Substitutions in an antibody Fv modelled against a KorA-like protein

The starting design was an antibody Fv of 232 residues whose heavy-chain CDR-H3 loop carried a run of six aspartates. It could not be placed with confidence on its target, a KorA-like protein from Pseudomonadota, of which the sequence used may represent a single domain. All structures were computed, and binding effects were predicted by scoring those modelled interfaces rather than measured.

Target sequence: MTKRDFEAAVKRLQISERGIDMARRVLVGGEAQSLVATDYGVTLGAVTHQVSRVWRTYVDALEVPPDHERVSAVLPKDKAEIVRTWERDSRRNR

Starting design: VH: QVQLVQSGAEVKKPGASVKVSCKASGYTLTSRNLHWVRQAPGQGLEWMGWIDLKDGETNYTQMFQGRVTMTRDTSISTAYMEVSRLRSDDTAVYYCARFPVDDDDDDTTDVWGKGTTVTVSS VL: QSALTQPPSASGSPGQSVTISCTGTSSDVERYYEVSWYQQHPGKAPKLMIYEDSKRPSGVPDRFSGSKSGNTASLTVSGLQAEDEADYYCSSLASKGKAVFGGGTKLTVL

Here is the predicted structure of the unmutated complex.
């Protein structure tokens, strides 16, 4: 996620400065959620919660064609490659 | 504890402007967005807009675009909302509000001012 | 602006459960995210009862519950008490970062 997209998403949320900082480190900085949780002295679930709120807001701000639906998944690498192929084909056939 | 203390009631004539203040008491405001909501006599709640207290960015409902200005002065923990070109249908109670933020171990509640009654009459 | 649609009134007897609906009228262009519910007694500022669809702030009794399915949110008040007689508003953020309130529901305890 770019810095610009991140900042736009957080302005649409009622979220604390700590929640913003945790989500930024993960979504813009690419840091592991467990490391961020340790550094802030919070649970992994607290980090996951704020990251998910920001991500959902970002994704829902993107336009979705009427016959399409957004999905999010953590997958094995071979399945993730298949999903990337489906997404690419969907964009070409719009 | 955080309280939002609003300025007192105002009586205005059509065409005038009104500026309502909202001062945080107790702690520095912890959420970025402060909301302004109005309620005409006997009517429902109507959202007017928010101001991001950190950078001053605003987002107004379409009905108030061009007539409302929201500002803040962080040095005195005070936000302001101004409505220009007042009409009789702008008669309402105007609230400032902070909506809750959820940090896993924090006690999370909303905070509302008591409201500022603005009466617009000829 | 198109608001969240609530029934204008609801009623129940002490000890019963009442559910208040909140339905978005948005098209594919506008979406409503996290839903909150506010209680308002006459002459007072609103008070948050539910946020993030189903979460209760500290101090709100667990007989207040919220849910959301599709474009409809619901507030359920179980074990109805006399002090629950108030106006109830749903609220949400739309996809453009603007908030909206429903028209409100007057809950009467019979």
């Amino acid at each position: 996620m770019t810095k610009r997209d991140f900042e736009a998403a957080v302005k649409r949320l009622q979220i604390s400065e700590r929640g913003i900082d945790m989500a930024r480190r993960v979504l813009v900085g690419g840091e592991a959620q467990s490391l961020v949780a340790t550094d802030y002295g919070v649970t992994l679930g607290a980090v996951t919660h704020q990251v998910s709120r920001v991500w959902r807001t970002y994704v829902d701000a993107l336009e979705v064609p009427p016959d399409h639906e957004r999905v999010s998944a953590v997958l094995p690498k071979d399945k993730a490659e298949i999903v990337r192929t489906w997404e690419r084909d969907s964009r070409r056939n719009r | 504890q955080v309280q939002l203390v609003q300025s007192g009631a105002e009586v205005k004539k059509p065409g005038a402007s009104v500026k309502v203040s909202c001062k945080a008491s107790g702690y520095t405001l912890t959420s970025r967005n402060l909301h302004w909501v109005r309620q005409a006599p006997g009517q429902g709640l109507e959202w007017m807009g928010w101001i991001d207290l950190k950078d001053g960015e605003t987002n107004y409902t379409q009905m108030f675009q061009g007539r409302v200005t929201m500002t803040r002065d962080t040095s005195i923990s005070t936000a302001y909302m101004e409505v220009s070109r007042l009409r009789s249908d702008d008669t309402a109670v105007y609230y400032c509000a902070r909506f809750p933020v959820d940090d896993d171990d924090d006690d999370t509640t909303d905070v509302w001012g008591k409201g500022t009654t603005v009466t617009v009459s000829s | 602006q198109s608001a969240l649609t609530q029934p204008p009134s609801a009623s129940g007897s002490p000890g019963q459960s009442v559910t208040i609906s909140c339905t978005g009228t948005s098209s594919d262009v506008e979406r409503y995210y996290e839903v909150s519910w506010y209680q308002q007694h006459p002459g007072k500022a609103p008070k948050l009862m539910i946020y993030e669809d189903s979460k209760r702030p500290s101090g709100v009794p667990d007989r207040f519950s919220g849910s959301k399915s599709g474009n409809t949110a619901s507030l359920t008040v179980s074990g109805l008490q006399a002090e629950d007689e108030a106006d109830y508003y749903c609220s949400s953020l739309a996809s453009k970062g603007k908030a909206v309130f429903g028209g409100g529901t007057k809950l009467t305890v019979l």

Residues were numbered sequentially along each chain, without an antibody numbering scheme, and those labelled heavy or light belong to the binder. Each mutant was made from, and compared with, the best design so far, termed the parent.

(1) The first mutant combined heavy D52N in CDR-H2, heavy D104P in CDR-H3 and light L93K in CDR-L3. Because the parent's placement was uncertain, none of the original residues had identifiable partners. Our model estimated that the substitutions diminished binding, and the parent was retained. Removing two carboxylates and adding a lysine made the binder less negative but produced no reliable pose, so contacts could not explain the loss.

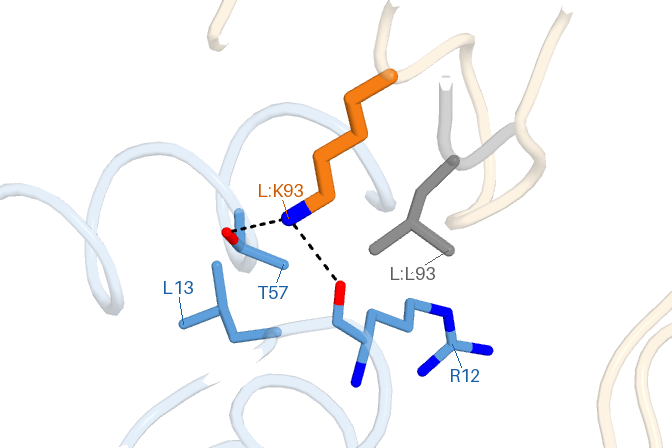
Light L93K is shown with target Arg12, Leu13 and Thr57, with the old side chain in gray, the new one in orange and the target's residues in blue. Throughout, dashed lines are the polar contacts of just the one model drawn; a bond that most other predictions lack is treated as absent in the text.

(2) Heavy R98S and D103Q removed opposite charges from CDR-H3, while light E34D shortened an acidic side chain in CDR-L1. Versus the parent, this mutant was predicted to bind worse, and it was set aside. Its position on the target was unresolved, and the three effects could not be separated.

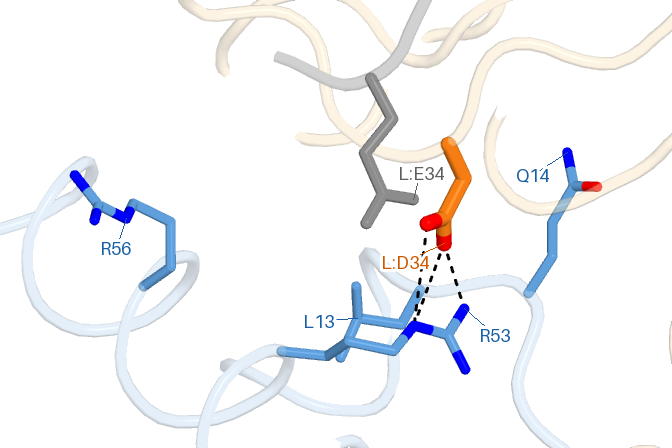
Light E34D is shown with target Leu13, Gln14, Arg53 and Arg56.

(3) Light G97Y alone replaced a CDR-L3 glycine with a large aromatic residue. For this mutant, predicted affinity fell relative to the parent, so the glycine stayed. Tyrosine may have crowded the loop or restricted a backbone conformation open to glycine, although there was no dependable pose against which to check either idea.

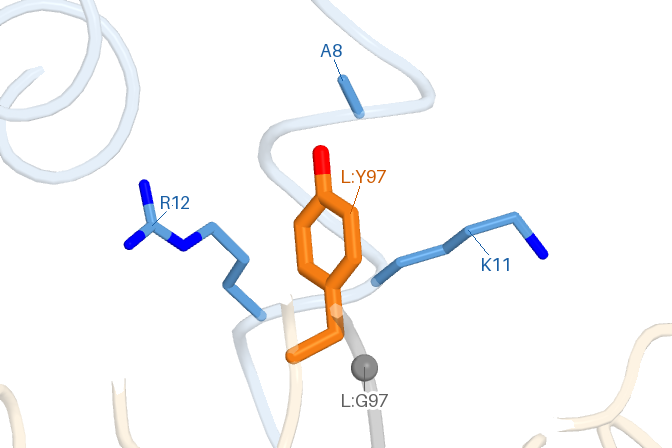
Light G97Y appears alongside target Ala8, Lys11 and Arg12.

(4) Heavy D52E lengthened one acidic side chain, heavy D104N converted another to an amide, and light E34D shortened a third. Given these substitutions, the mutant was expected to fall short of the parent in binding the target, and it was discarded. Each exchange was chemically conservative, and the uncertain complex offered no reason for their combined cost.

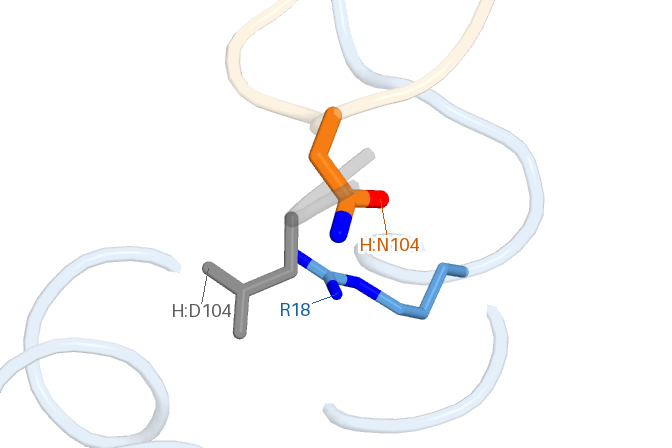
Heavy D104N is shown with target Arg18, with the old binder laid onto the new pose.

(5) Heavy D55G, heavy D102T and light E34P removed an acidic group from each of CDR-H2, CDR-H3 and CDR-L1. The mutant was a weaker predicted binder than the parent and was not carried forward. Glycine and proline could also have altered the shapes of their loops, but no interface emerged clearly enough to distinguish that effect from the change in charge.

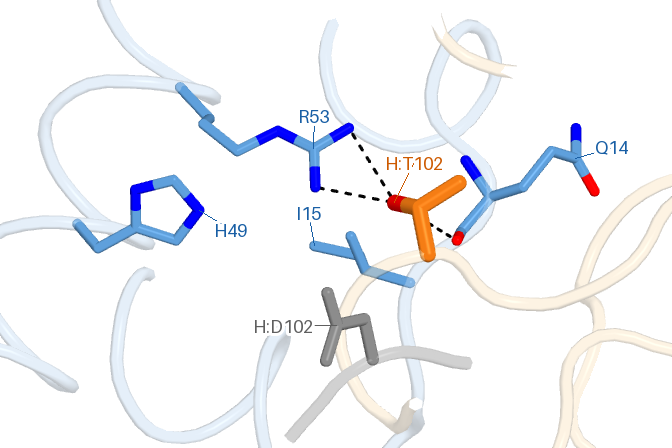
Heavy D102T is drawn with target Gln14, Ile15, His49 and Arg53.

(6) Heavy W50Q took an aromatic side chain out of CDR-H2, heavy D103Y put one into CDR-H3, and light E52T removed a carboxylate from CDR-L2. Binding was estimated to diminish, leaving the parent in place. The Fv again had no well-defined seat on the target, and the cause remained unknown.

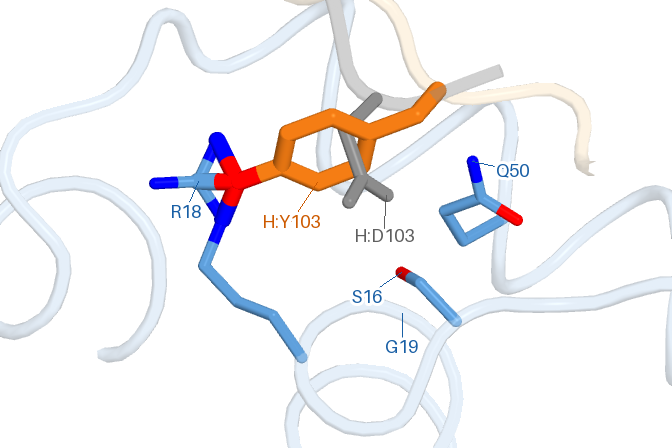
Heavy D103Y is shown with target Ser16, Arg18, Gly19 and Gln50.

(7) Heavy S31G and E57T trimmed side chains in CDR-H1 and CDR-H2, and light R31K exchanged one basic residue for another in CDR-L1. Compared with the parent, the mutant was predicted to bind about equally well, and the parent was kept. With neither design reliably placed, the substitutions might have been individually harmless or might have offset one another.

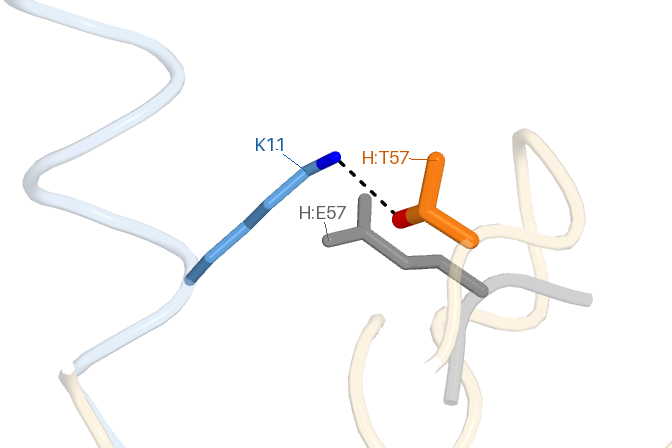
Heavy E57T appears with target Lys11.

(8) Heavy D102N alone neutralized the first aspartate of the CDR-H3 run while nearly preserving its shape. Predicted affinity stayed roughly level with that of the parent, and the substitution was not adopted. The pose remained uncertain, but the result suggested that this particular charge mattered little in the starting background.

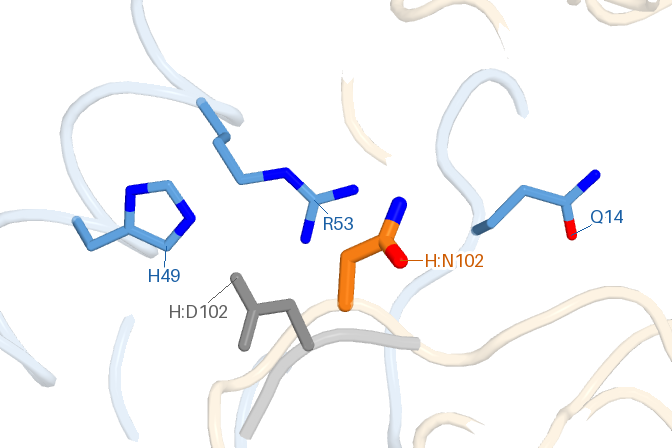
Heavy D102N is shown with target Gln14, His49 and Arg53.

(9) Heavy S31Q, R32V and D103I lengthened a polar side chain and replaced charged residues in CDR-H1 and CDR-H3 with branched hydrophobic ones. With these substitutions, the mutant was expected to bind less well than the parent, and it was dropped. The added nonpolar surface did not settle the complex, which left no trustworthy contacts to interpret.

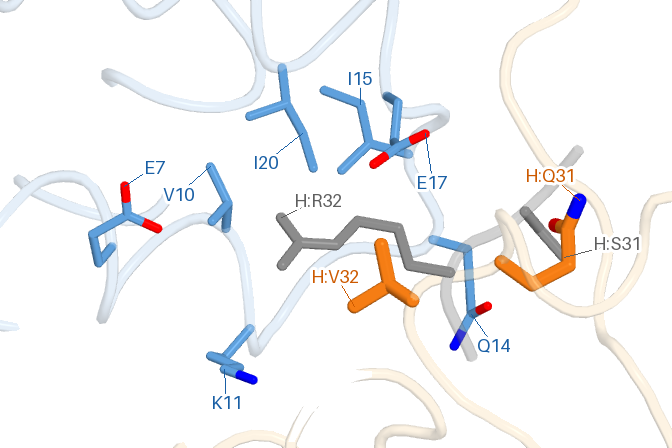
Heavy R32V and S31Q are drawn with target residues including Lys11, Gln14, Ile15 and Glu17.

(10) Heavy D55E extended an acidic side chain, heavy D104G removed one, and light L93N made a hydrophobic CDR-L3 position polar. The result was a weaker predicted binder than the parent, still without a credible pose, and it was not kept. Both polar replacements of light Leu93 had now accompanied losses, but so had every replacement of heavy Asp104, and neither position had been tested alone.

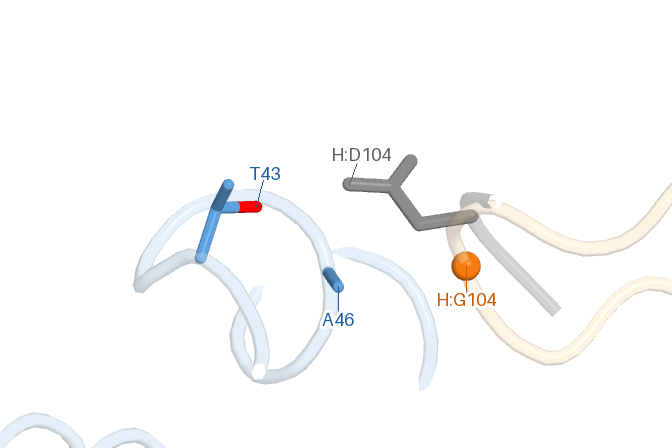
Heavy D104G is shown with target Thr43 and Ala46.

(11) Heavy F99G in CDR-H3 was combined with light V29G and Y33N in CDR-L1, shrinking three side chains whose contacts in the parent were unknown. Our model estimated that the substitutions boosted binding, and this mutant became the parent. The Fv now had a defined pose. The backbone of heavy Gly99 hydrogen-bonded to target Gln14, while light Asn33 lay against target Arg56 and hydrogen-bonded to Asp60 in the same helix. Light Gly29 made no persistent contact. Removing bulk may have let the loops approach closely enough for polar groups to pair, although no single substitution could be credited.

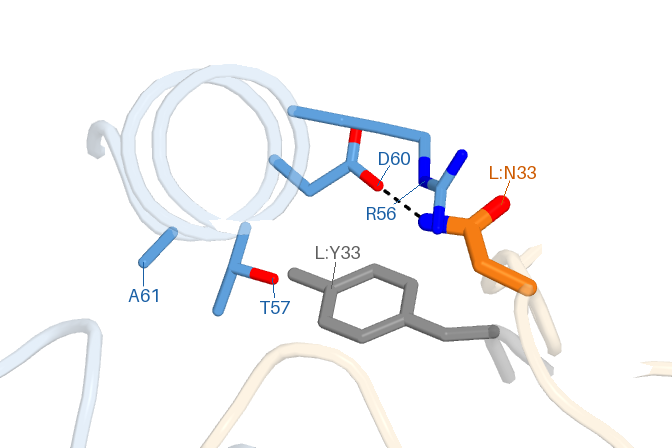
Light Y33N is shown with target Arg56, Thr57, Asp60 and Ala61.

(12) The next mutant carried heavy R98G with light E34N and L93M. In the parent, heavy Arg98 had no consistent target partner, light Glu34 formed salt bridges with target Arg53 and Arg56, and light Leu93 rested against target Arg12 and Leu13. Versus that parent, the mutant was predicted to bind far worse, and it was rejected. The defined pose was lost. A likely cause was that neutral asparagine could not replace the carboxylate facing the target's arginines. Loss of heavy Arg98, at a position that often supports the base of CDR-H3, may also have contributed.

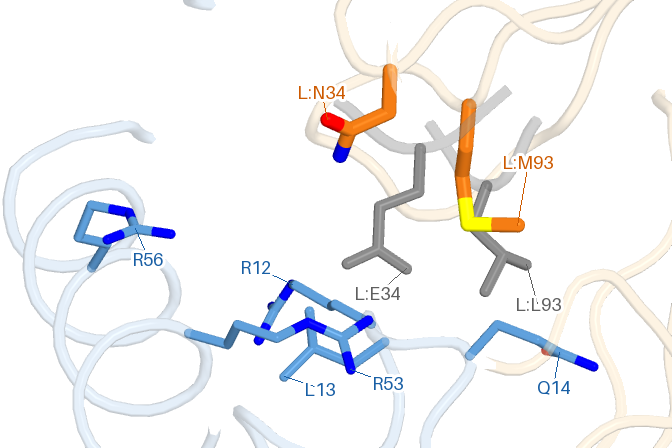
Light E34N and L93M appear with target Arg12, Leu13, Gln14, Arg53 and Arg56.

(13) Heavy N33K alone replaced a CDR-H1 asparagine that hydrogen-bonded to the backbone of target Lys11. For this mutant, predicted affinity rose relative to the parent, and the lysine was carried forward. It bonded to the backbone of both Lys11 and Leu13 of the target, where a helix gave way to a loop. A long side chain ending in a positive charge plausibly suited the carbonyls exposed at such a helix end. The pose also shifted, so that heavy Lys54 packed and formed a salt bridge with target Glu17, and heavy Val101 met target Ser16. In exchange, target Lys11 lost its packing with heavy Trp50 and its salt bridges with heavy Asp52 and Asp55. The gain belonged to one substitution but may have reflected this wider rearrangement.

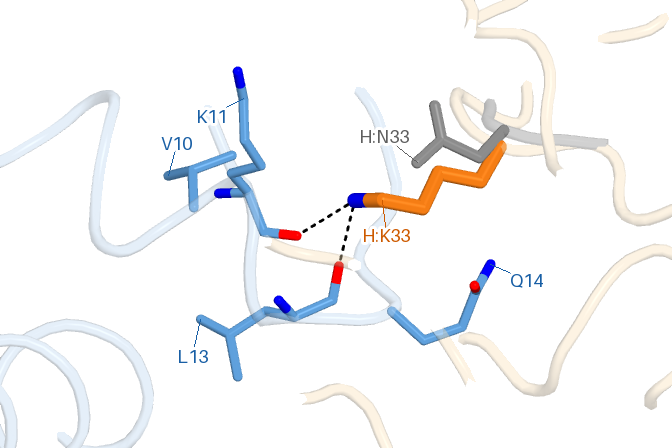
Heavy N33K is shown with target Val10, Lys11, Leu13 and Gln14, with the old binder superimposed on the new pose.

(14) Heavy D106G was combined with light L93M and A94S. Heavy Asp106 had no lasting contact, light Leu93 packed against target Arg12, Leu13 and Gln14, and light Ala94 only grazed target Arg12. Given these substitutions, the mutant was expected to surpass the parent in binding, and it took the parent's place. Light Met93 and Ser94 kept the same partners, and heavy Gly106 remained unengaged, so local contacts did not explain the gain. Elsewhere, heavy Asp52 and Asp55 regained their salt bridges to target Lys11, which also came near the like charge of heavy Arg32. Heavy Lys54 stopped packing against target Glu17, and heavy Asp102 and Asp103 lost hydrogen bonds to target Gln50 and Ser16, respectively. The tolerance of methionine here suggested that it had not been the main liability in mutant 12.

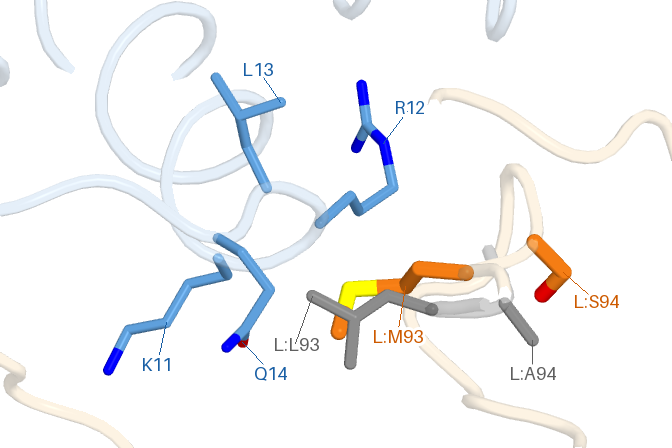
Light L93M and A94S are drawn with target Lys11, Arg12, Leu13 and Gln14.

(15) Heavy R32S, L53P and D110S altered one position in each heavy-chain CDR. Heavy Arg32 had packed against target Glu17 while lying near the positive charges of target Lys11 and Arg24, whereas heavy Leu53 and Asp110 had no regular partners on the target. The mutant was a stronger predicted binder than the parent and was adopted. Heavy Ser32 merely brushed target Ser16, and heavy Pro53 and Ser110 made no sustained contact. As the pose shifted, the main-chain hydrogen bond with target Glu17 passed from heavy Thr30 to heavy Ser31, and heavy Lys54 again packed against that glutamate. Relief of repulsion around the former arginine may have helped, though the other substitutions could have reshaped their loops. There were apparent costs too: heavy Asp52 approached the like charge of target Glu17, and heavy Lys33 lost its bonds to the backbone of target Val10 and Lys11.

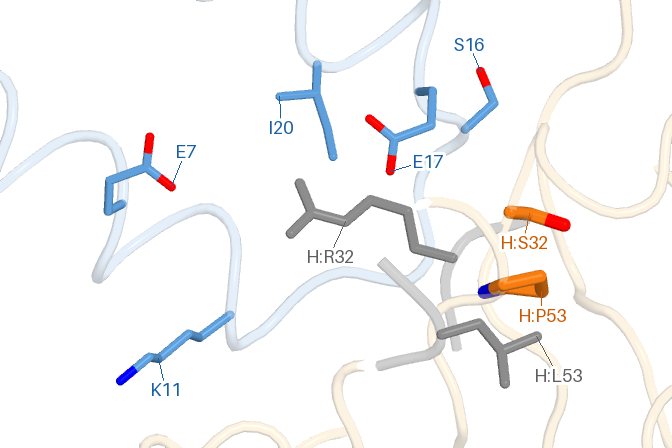
Heavy R32S and L53P are shown with target Glu7, Lys11, Ser16, Glu17 and Ile20.

Mutant 15 was the best design overall, with a confidently modelled interface and far better predicted binding than the starting Fv. It carried heavy R32S, N33K, L53P, F99G, D106G and D110S, together with light V29G, Y33N, L93M and A94S.

Final design: VH: QVQLVQSGAEVKKPGASVKVSCKASGYTLTSSKLHWVRQAPGQGLEWMGWIDPKDGETNYTQMFQGRVTMTRDTSISTAYMEVSRLRSDDTAVYYCARGPVDDDDGDTTSVWGKGTTVTVSS VL: QSALTQPPSASGSPGQSVTISCTGTSSDGERYNEVSWYQQHPGKAPKLMIYEDSKRPSGVPDRFSGSKSGNTASLTVSGLQAEDEADYYCSSMSSKGKAVFGGGTKLTVL

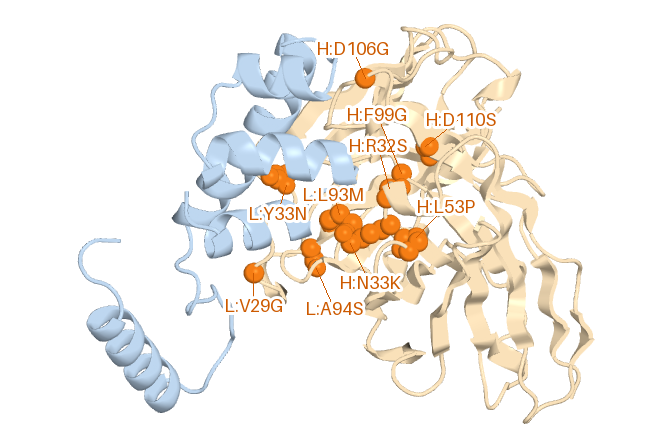
The whole final complex is shown with the target in pale blue, the binder in pale orange and the side chains that differ from the start as orange spheres.

Taken together, the predictions favored a binder that fitted closely around the target loop from Leu13 to Ser16 and complemented the charges on the neighboring helices. Target Gln14 was held by hydrogen bonds from heavy His35 and the backbone of heavy Gly99, with heavy Pro100 packed against it. Nonpolar side chains covered the residues on either side: light Met93 lay along target Arg12 to Gln14, and heavy Val101 along target Ile15 and Ser16. Heavy Asp102 hydrogen-bonded to target Ser16, and the backbone of heavy Asp103 to target Arg18.

On the helices, the modelled interface favored acidic residues at light 34, facing target Arg53 and Arg56, and at light 52, facing target Arg53 and His49. It also featured a small polar residue at light 33, finally bonded to target Thr57, and a basic one at heavy 54, opposite target Glu17. Lysine at heavy 33 gave the only predicted gain traceable to a single substitution, although its contacts did not persist. With the caution that most substitutions were tested in groups, the predictions argued against aromatic bulk at heavy 99 and light 33, polar residues at light 93, a positive charge at heavy 32, and the loss of light Glu34 or heavy Arg98.